Student: The target is a bacterial pyridoxamine 5'-phosphate oxidase N-terminal domain-containing protein, or possibly one domain of it.

Target sequence: MSETVKKCLETEGKTSMLATSDKSGKVNVAMFGSLMLVDDSSVLVMLGDNRSFSNLKENPQAACIITLPGKGGMATQGCRLYMKVRTIQEEGEKFKEVKEKIRAKIGGGADMLMHLVMFDIVEARPILDLGQGI

The starting minibinder, 64 residues long: GRKLVYKETRLYEVESEEEAKQAIIEVARFAISYANEVDKVFPVKITYKLDGNTLEVTLELYDP

Co-folded model of the target and the binder:
């Protein structure tokens, strides 16, 4: 995993948007605040019962765009991740641990989170791809 | 009563029936290993669903 991708995942105040589709290819985009680094090749997202999760049950492919606070427009910092579902945990020690970390940050809103989704990162790209790599 | 204490679905890309069987066996072995590590016996439910080349294997463990 590049240092740029790691920075994107670890920066406080990042904005993350998740793109998913159903089996027919109908797209959905939603903002998510629970994207977390697991290791050099995988990330976690905690999801409720929503269209993003319904899509992932039909189509495990996803894309994420992460933008960092600060400069905008052509100078926007961040990355794009192309991902595939590896596991979905809905009960257990890791599920509870992650849910409690989120509850510490957002309180009772965490009660709506029901699915701990682990994604493999298939590809990473810069926000504006000028051939510079990531 | 019976309380759910672990639930996880694993996704596998499989190209044959043999690969699908090996994925299910892997989940079963994990359940045995987990039970041994915590020195408990759990009621176990394993289900699977094949959609095209994607196999979903779901493991549920319950308190006795």
């Amino acid at each position: 995993m590049s240092e740029t991708v790691k920075k994107c995942l670890e920066t406080e105040g990042k904005t993350s948007m998740l793109a998913t589709s159903d089996k027919s290819g109908k797209v959905n985009v939603a903002m998510f605040g629970s994207l977390m680094l697991v290791d050099d090749s995988s990330v976690l997202v905690m999801l409720g019962d929503n269209r993003s999760f319904s899509n992932l049950k039909e189509n495990p492919q996803a894309a994420c765009i992460i933008t960092l606070p600060g400069k905008g427009g052509m100078a926007t910092q961040g990355c794009r991740l192309y991902m595939k579902v590896r596991t979905i945990q809905e009960e257990g020690e890791k599920f509870k641990e992650v849910k409690e970390k989120i509850r510490a940050k957002i309180g009772g809103g965490a009660d709506m989170l029901m699915h701990l989704v682990m994604f493999d990162i298939v590809e990473a790209r810069p926000i504006l791809d000028l051939g510079q790599g990531i | 009563g019976r309380k759910l204490v672990y639930k996880e679905t694993r996704l596998y890309e499989v190209e044959s029936e043999e690969e699908a069987k090996q994925a299910i066996i892997e989940v079963a072995r994990f359940a045995i290993s987990y039970a041994n590590e915590v020195d408990k016996v759990f009621p176990v439910k394993i289900t699977y669903k094949l959609d095209g080349n994607t196999l979903e294997v779901t493991l549920e463990l319950y308190d006795p």

What site does it occupy?

Tutor: Every structure and binding outcome here is computed, not measured. The binder's first strand pairs, backbone to backbone, with the target strand running from K84 to E91. Binder K7 and E13 add salt bridges at opposite ends.

Student: Taking that design as the template, is the binder mutation K7R predicted to outperform it?

Tutor: No, it is predicted to underperform badly. Binder K7 makes backbone hydrogen bonds with target E90 and E91, and lies against E90 in a salt bridge. With arginine, the binder has no reliable placement. The charge is unchanged, so lysine's shape may matter.

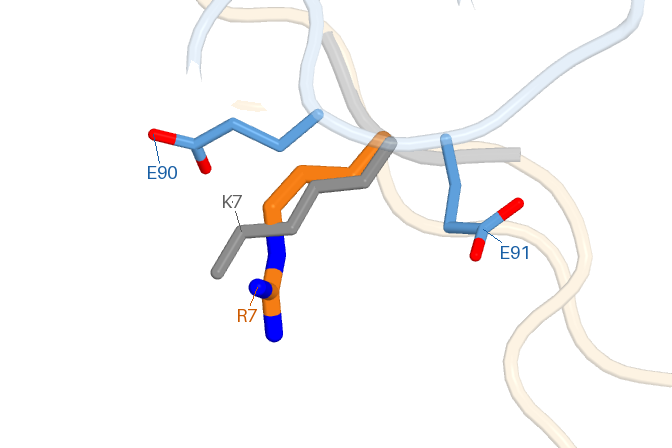
K7R near target E90 and E91, with the old side chain gray, the new one orange and target residues blue. Dashes in these pictures mark polar contacts in a single prediction; a bond that most other predictions lack is treated as absent in the text.

Student: Is predicted binding stronger or weaker with L11E and E13L?

Tutor: Much weaker. Binder L11 rests on target P60 and V85 while its backbone pairs with R86, and binder E13 attracts target K84. The new complex is uncertain. Putting a charge on a nonpolar patch and removing a salt bridge could both hurt.

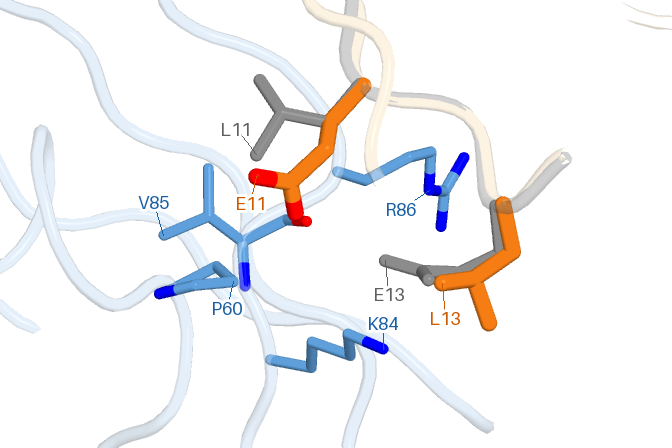
L11E and E13L on the template's pose, with target P60, K84, V85 and R86.

Student: Which way does modelled binding move with L11R and D51R?

Tutor: Sharply downward, with no dependable pose. Binder D51, on the second strand, has no steady target contact in the template. That casts suspicion on the charge at position 11, though neither mutation is tested alone.

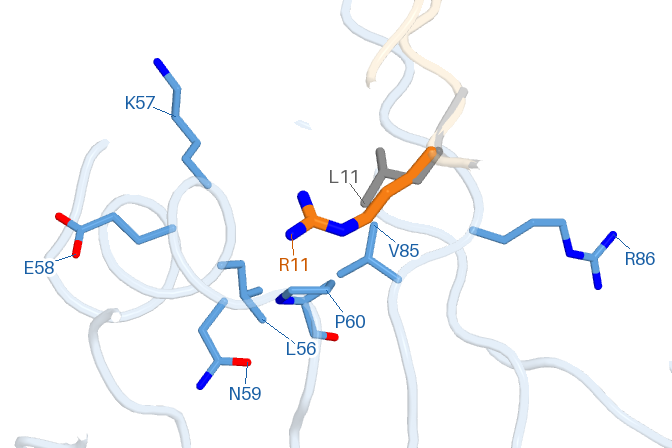
L11R on the template's pose, near target P60, V85 and R86.

Student: Any predicted binding penalty from Y6E with R10F?

Tutor: Yes, a large one. On the binder's first strand, Y6 only grazes target Q89, E91 and G92, while R10 leans on target T87. This design cannot be placed with confidence. The glutamate might repel target E91, or phenylalanine might suit the polar T87 poorly.

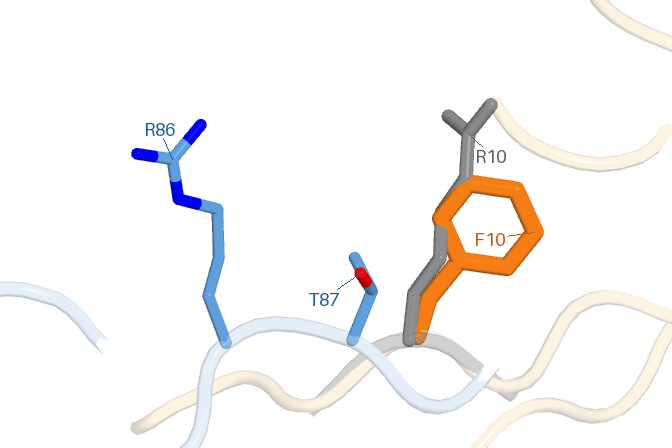
R10F on the template's pose, beside target R86 and T87.

Student: Does K7H with E13W beat the template in predicted binding?

Tutor: No, it falls far short, and the binder sits differently. Its H7 hydrogen-bonds to target E91, while its W13 lies on target E58 and P60 and pairs with the R86 backbone. Both original salt bridges are gone, so they may help keep the strands aligned.

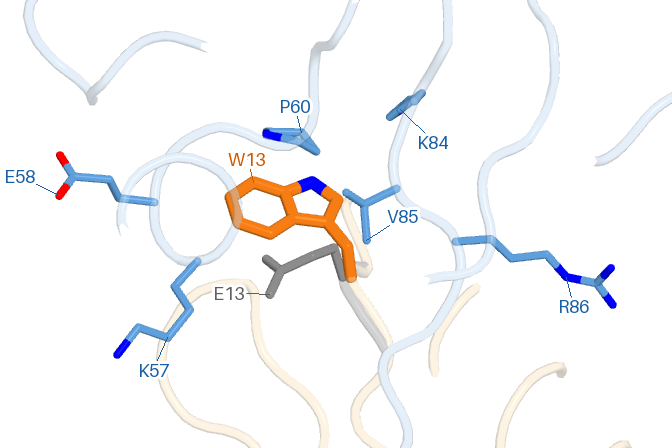
E13W with the old binder laid onto the new pose, near target E58, P60, K84 and R86.

Student: Should I expect stronger or weaker binding from L4N with K7Q?

Tutor: Far weaker, in the prediction. Binder L4, in a loop, rests against target E91, and glutamine cannot replace binder K7's salt bridge. No clear pose emerges. Every replacement of K7 so far accompanies a large loss, though L4N may contribute here.

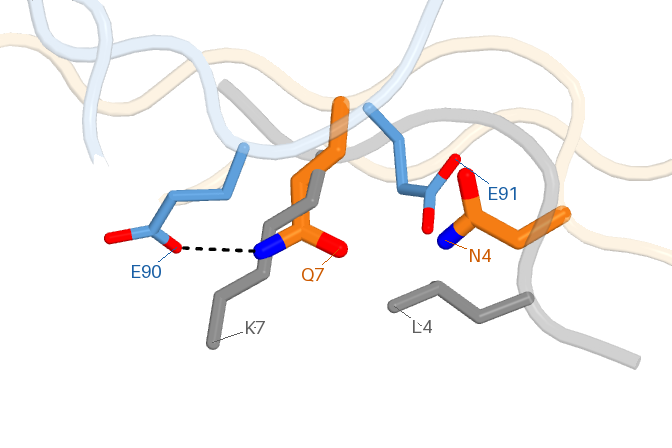
K7Q and L4N beside target E90 and E91.

Student: In which direction do T9V and L11A take computed binding?

Tutor: Steeply down, leaving the pose unresolved. Binder T9 pairs with target I88 through its backbone, which valine could in principle also do. Alanine at 11 offers little to cover target P60 and V85, a plausible cause that this pair cannot isolate.

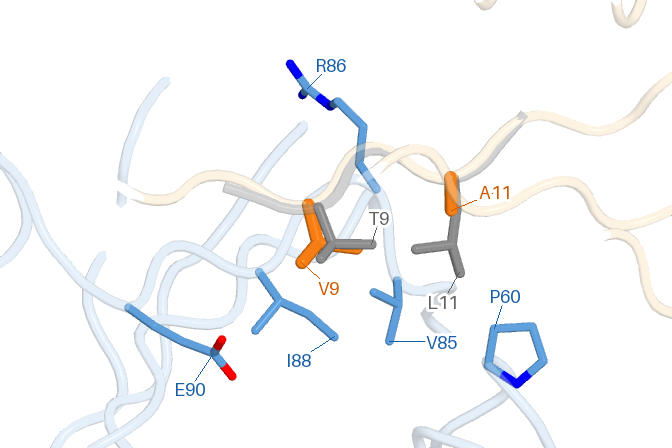
L11A and T9V on the template's pose, with target P60, V85, R86 and I88.

Student: Does Y6F carry a predicted binding penalty?

Tutor: None; it brings a gain, and this design becomes the template. Phenylalanine lacks tyrosine's hydroxyl but brushes the same target residues, Q89, E91 and G92. Binder R10 also comes close to the like-charged target R86. These contacts don't explain the improvement.

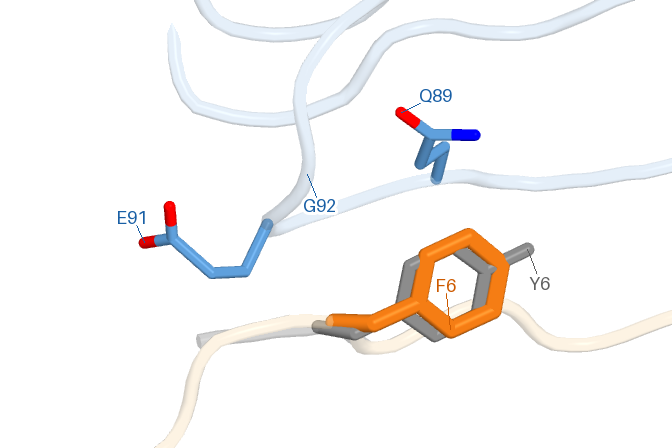
Y6F beside target Q89, E91 and G92.

Student: Is L4D with E8R expected to bind better than this template?

Tutor: No, far worse, and its placement is uncertain. In the template, binder E8 lies against target T87 and Q89 and hydrogen-bonds to Q89. Arginine may disrupt that fit, while aspartate at 4 would bring a negative charge toward target E91.

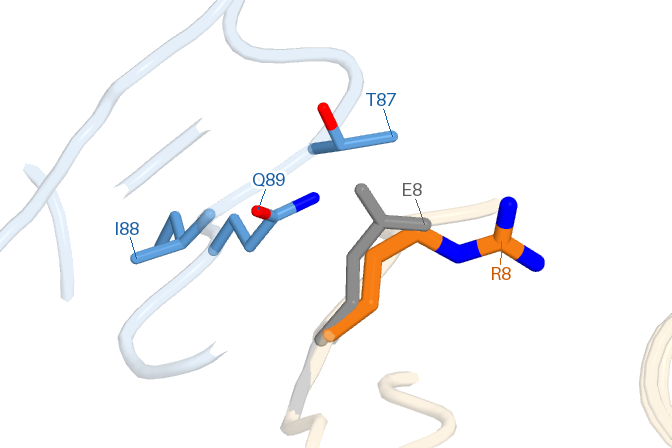
E8R on the template's pose, with target T87, I88 and Q89.

Student: For V5A with R10K, is modelled binding stronger or weaker?

Tutor: Much weaker, with no trustworthy pose. Binder V5, early in the first strand, hardly reaches target E91 and G92. Lysine at 10 keeps the positive charge that arginine holds beside target T87 and R86. Both mutations look mild, and the contacts leave the loss unexplained.

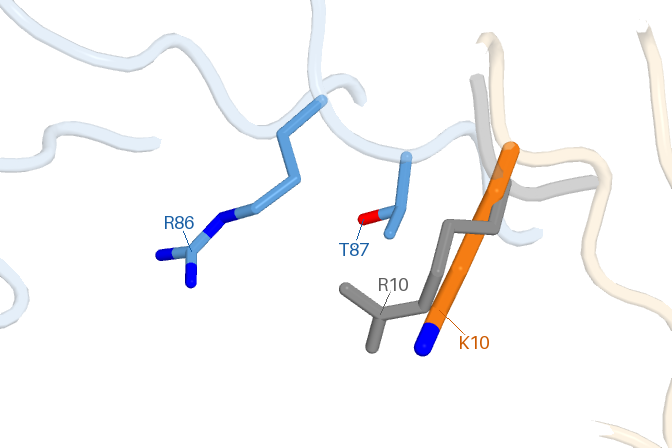
R10K on the template's pose, beside target R86 and T87.

Student: Where does predicted binding go with L11Y and E56Q?

Tutor: Upward, and both mutations enter the template. Binder Y11 keeps leucine's contacts, extends onto target R86 and I88, and hydrogen-bonds to the backbone of target L56. On the binder's third strand, Q56 turns a faint touch on target K57 into a hydrogen bond to its backbone. Binder D51 also gains a salt bridge with target K23. The broader ring and the amide's ability to donate a hydrogen bond could each help.

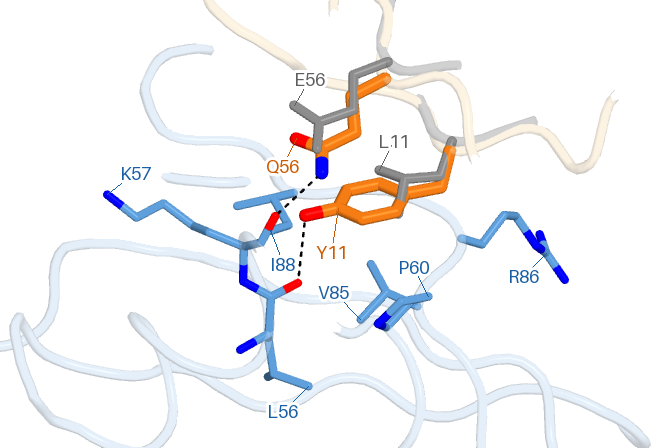
L11Y and E56Q among target L56, K57, P60, V85, R86 and I88.

Student: Any cost to computed binding from Y48K with T54L?

Tutor: None; it improves, and this design is now the template. Binder position 48, on the second strand, has no steady target contact before or after. On the third strand, T54 only skims target P60, whereas L54 settles against target E58 and P60. That added packing is the likelier cause, even though binder Y11 stops resting on target R86, and binder E13 on target K84.

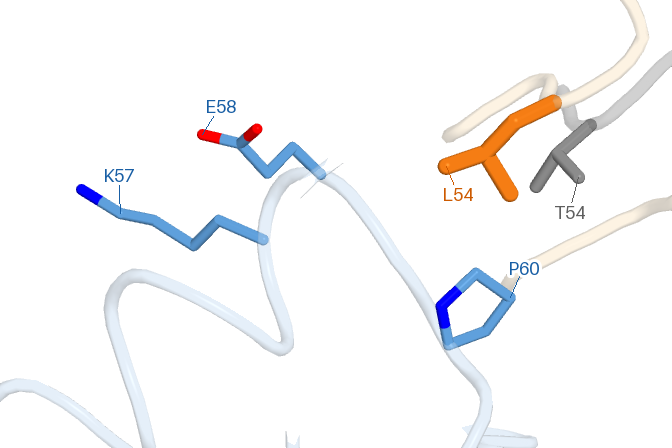
T54L beside target K57, E58 and P60.

Student: Does E8F outperform the template in modelled binding?

Tutor: No, it underperforms greatly. Binder F8 still touches target Q89 but loses the hydrogen bond to it and the contact with T87. Binder L54 also leaves target E58, and a new backbone bond between binder V5 and target G92 does not compensate. The polar neighbors of position 8 appear to prefer a hydrogen-bonding partner such as glutamate.

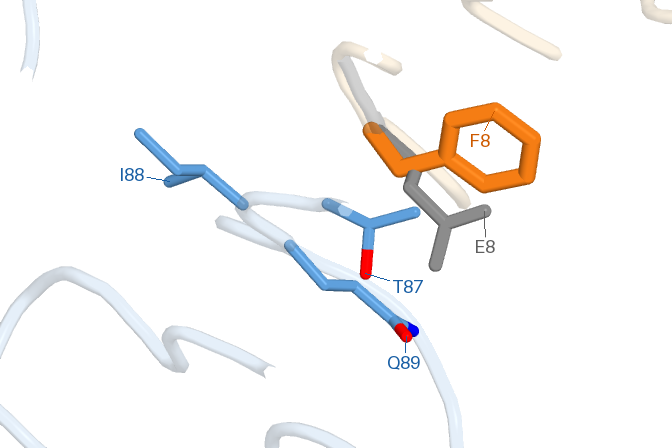
E8F beside target T87, I88 and Q89.

Student: Is binding predicted to be stronger or weaker with Y11F and D39G?

Tutor: Neither; it is about equal, so the template stays. Binder F11 loses the hydrogen bond to target L56 but keeps the other contacts and rests on target R86. Binder loop position 39 makes no steady contact either way. The tyrosine hydroxyl seems dispensable.

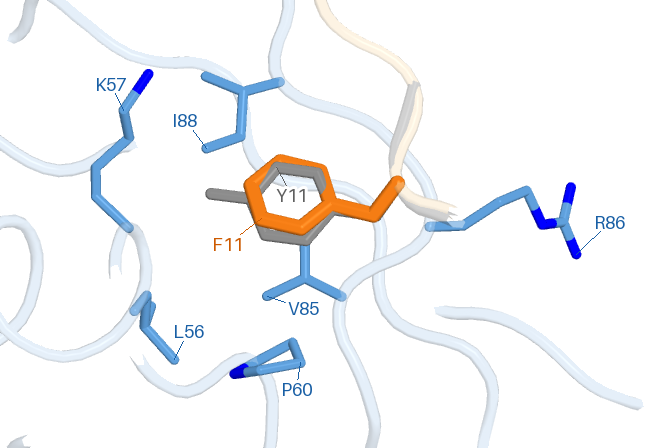
Y11F among target L56, P60, V85, R86 and I88.

Student: Which way does computed binding shift when Y11F comes with K21R?

Tutor: Neither way, and the template is kept. Binder position 21, in the first helix, has no lasting target contact with either side chain, and F11 behaves as before. This supports the idea that the ring's packing matters more than the hydroxyl.

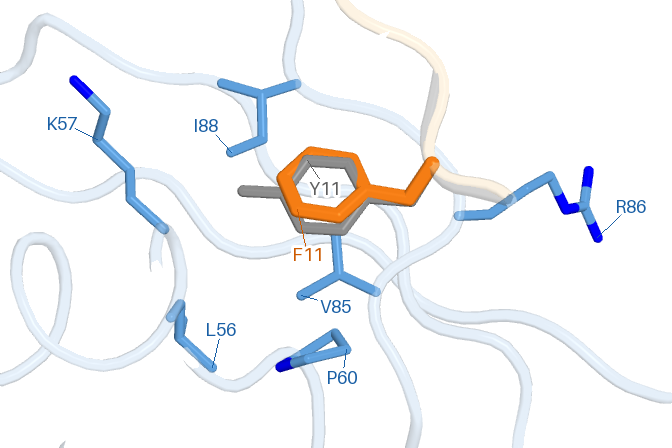
Y11F with target L56, K57, P60, V85, R86 and I88.

Student: Any predicted binding penalty from F6Y with L54V?

Tutor: Yes, a penalty, so neither is kept. The shorter V54 holds on to target P60 but loses E58. Binder Y6 grazes the same residues as F6, yet undoes a mutation that helps on its own, so both may contribute. Binder Y11 regains its packing against target R86, and binder R10 moves clear of that residue's charge, without offsetting the loss.

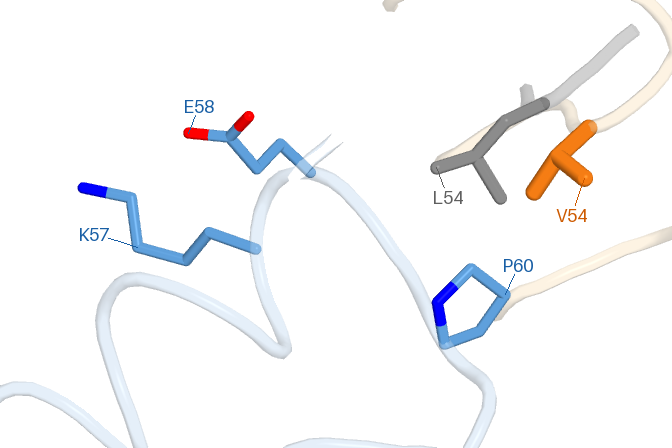
L54V beside target K57, E58 and P60.

Student: Which design comes out best overall?

Tutor: The one carrying Y6F, L11Y, Y48K, T54L and E56Q. It is predicted to bind far better than the start, with a confidently modelled interface.

Its sequence: GRKLVFKETRYYEVESEEEAKQAIIEVARFAISYANEVDKVFPVKITKKLDGNLLQVTLELYDP

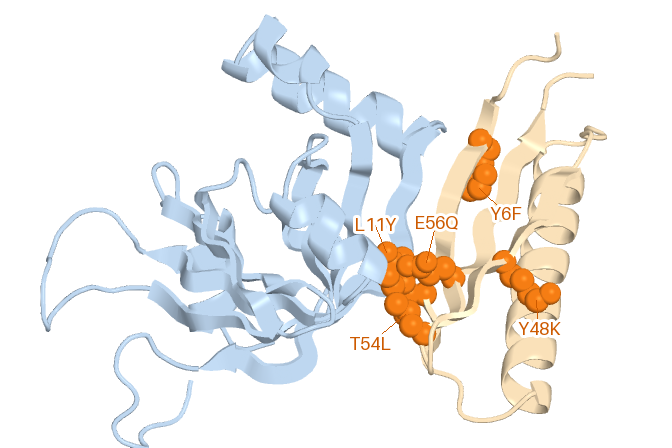
The whole final complex, with the target pale blue, the binder pale orange and side chains that differ from the start as orange spheres.

Student: So what does this target want from a binder?

Tutor: The predictions favor a strand whose positions 7, 9 and 11 pair with the target backbone at R86, I88, E90 and E91. Along it, they favor lysine at 7 for target E90, glutamate at 8 for target Q89, and tyrosine or phenylalanine at 11 over target P60, V85 and I88. Phenylalanine is preferred to tyrosine at 6, for unclear reasons.

With evidence only from paired mutations, they also favor glutamate at 13 for target K84, leucine at 54 against target E58 and P60, and glutamine at 56 for the backbone of target K57.

They disfavor replacing binder K7, even with arginine, and putting phenylalanine at 8. Designs with a charged or tiny side chain at 11, or with binder L4 or R10 replaced, also fare poorly in the predictions, though a second mutation may share the blame in each.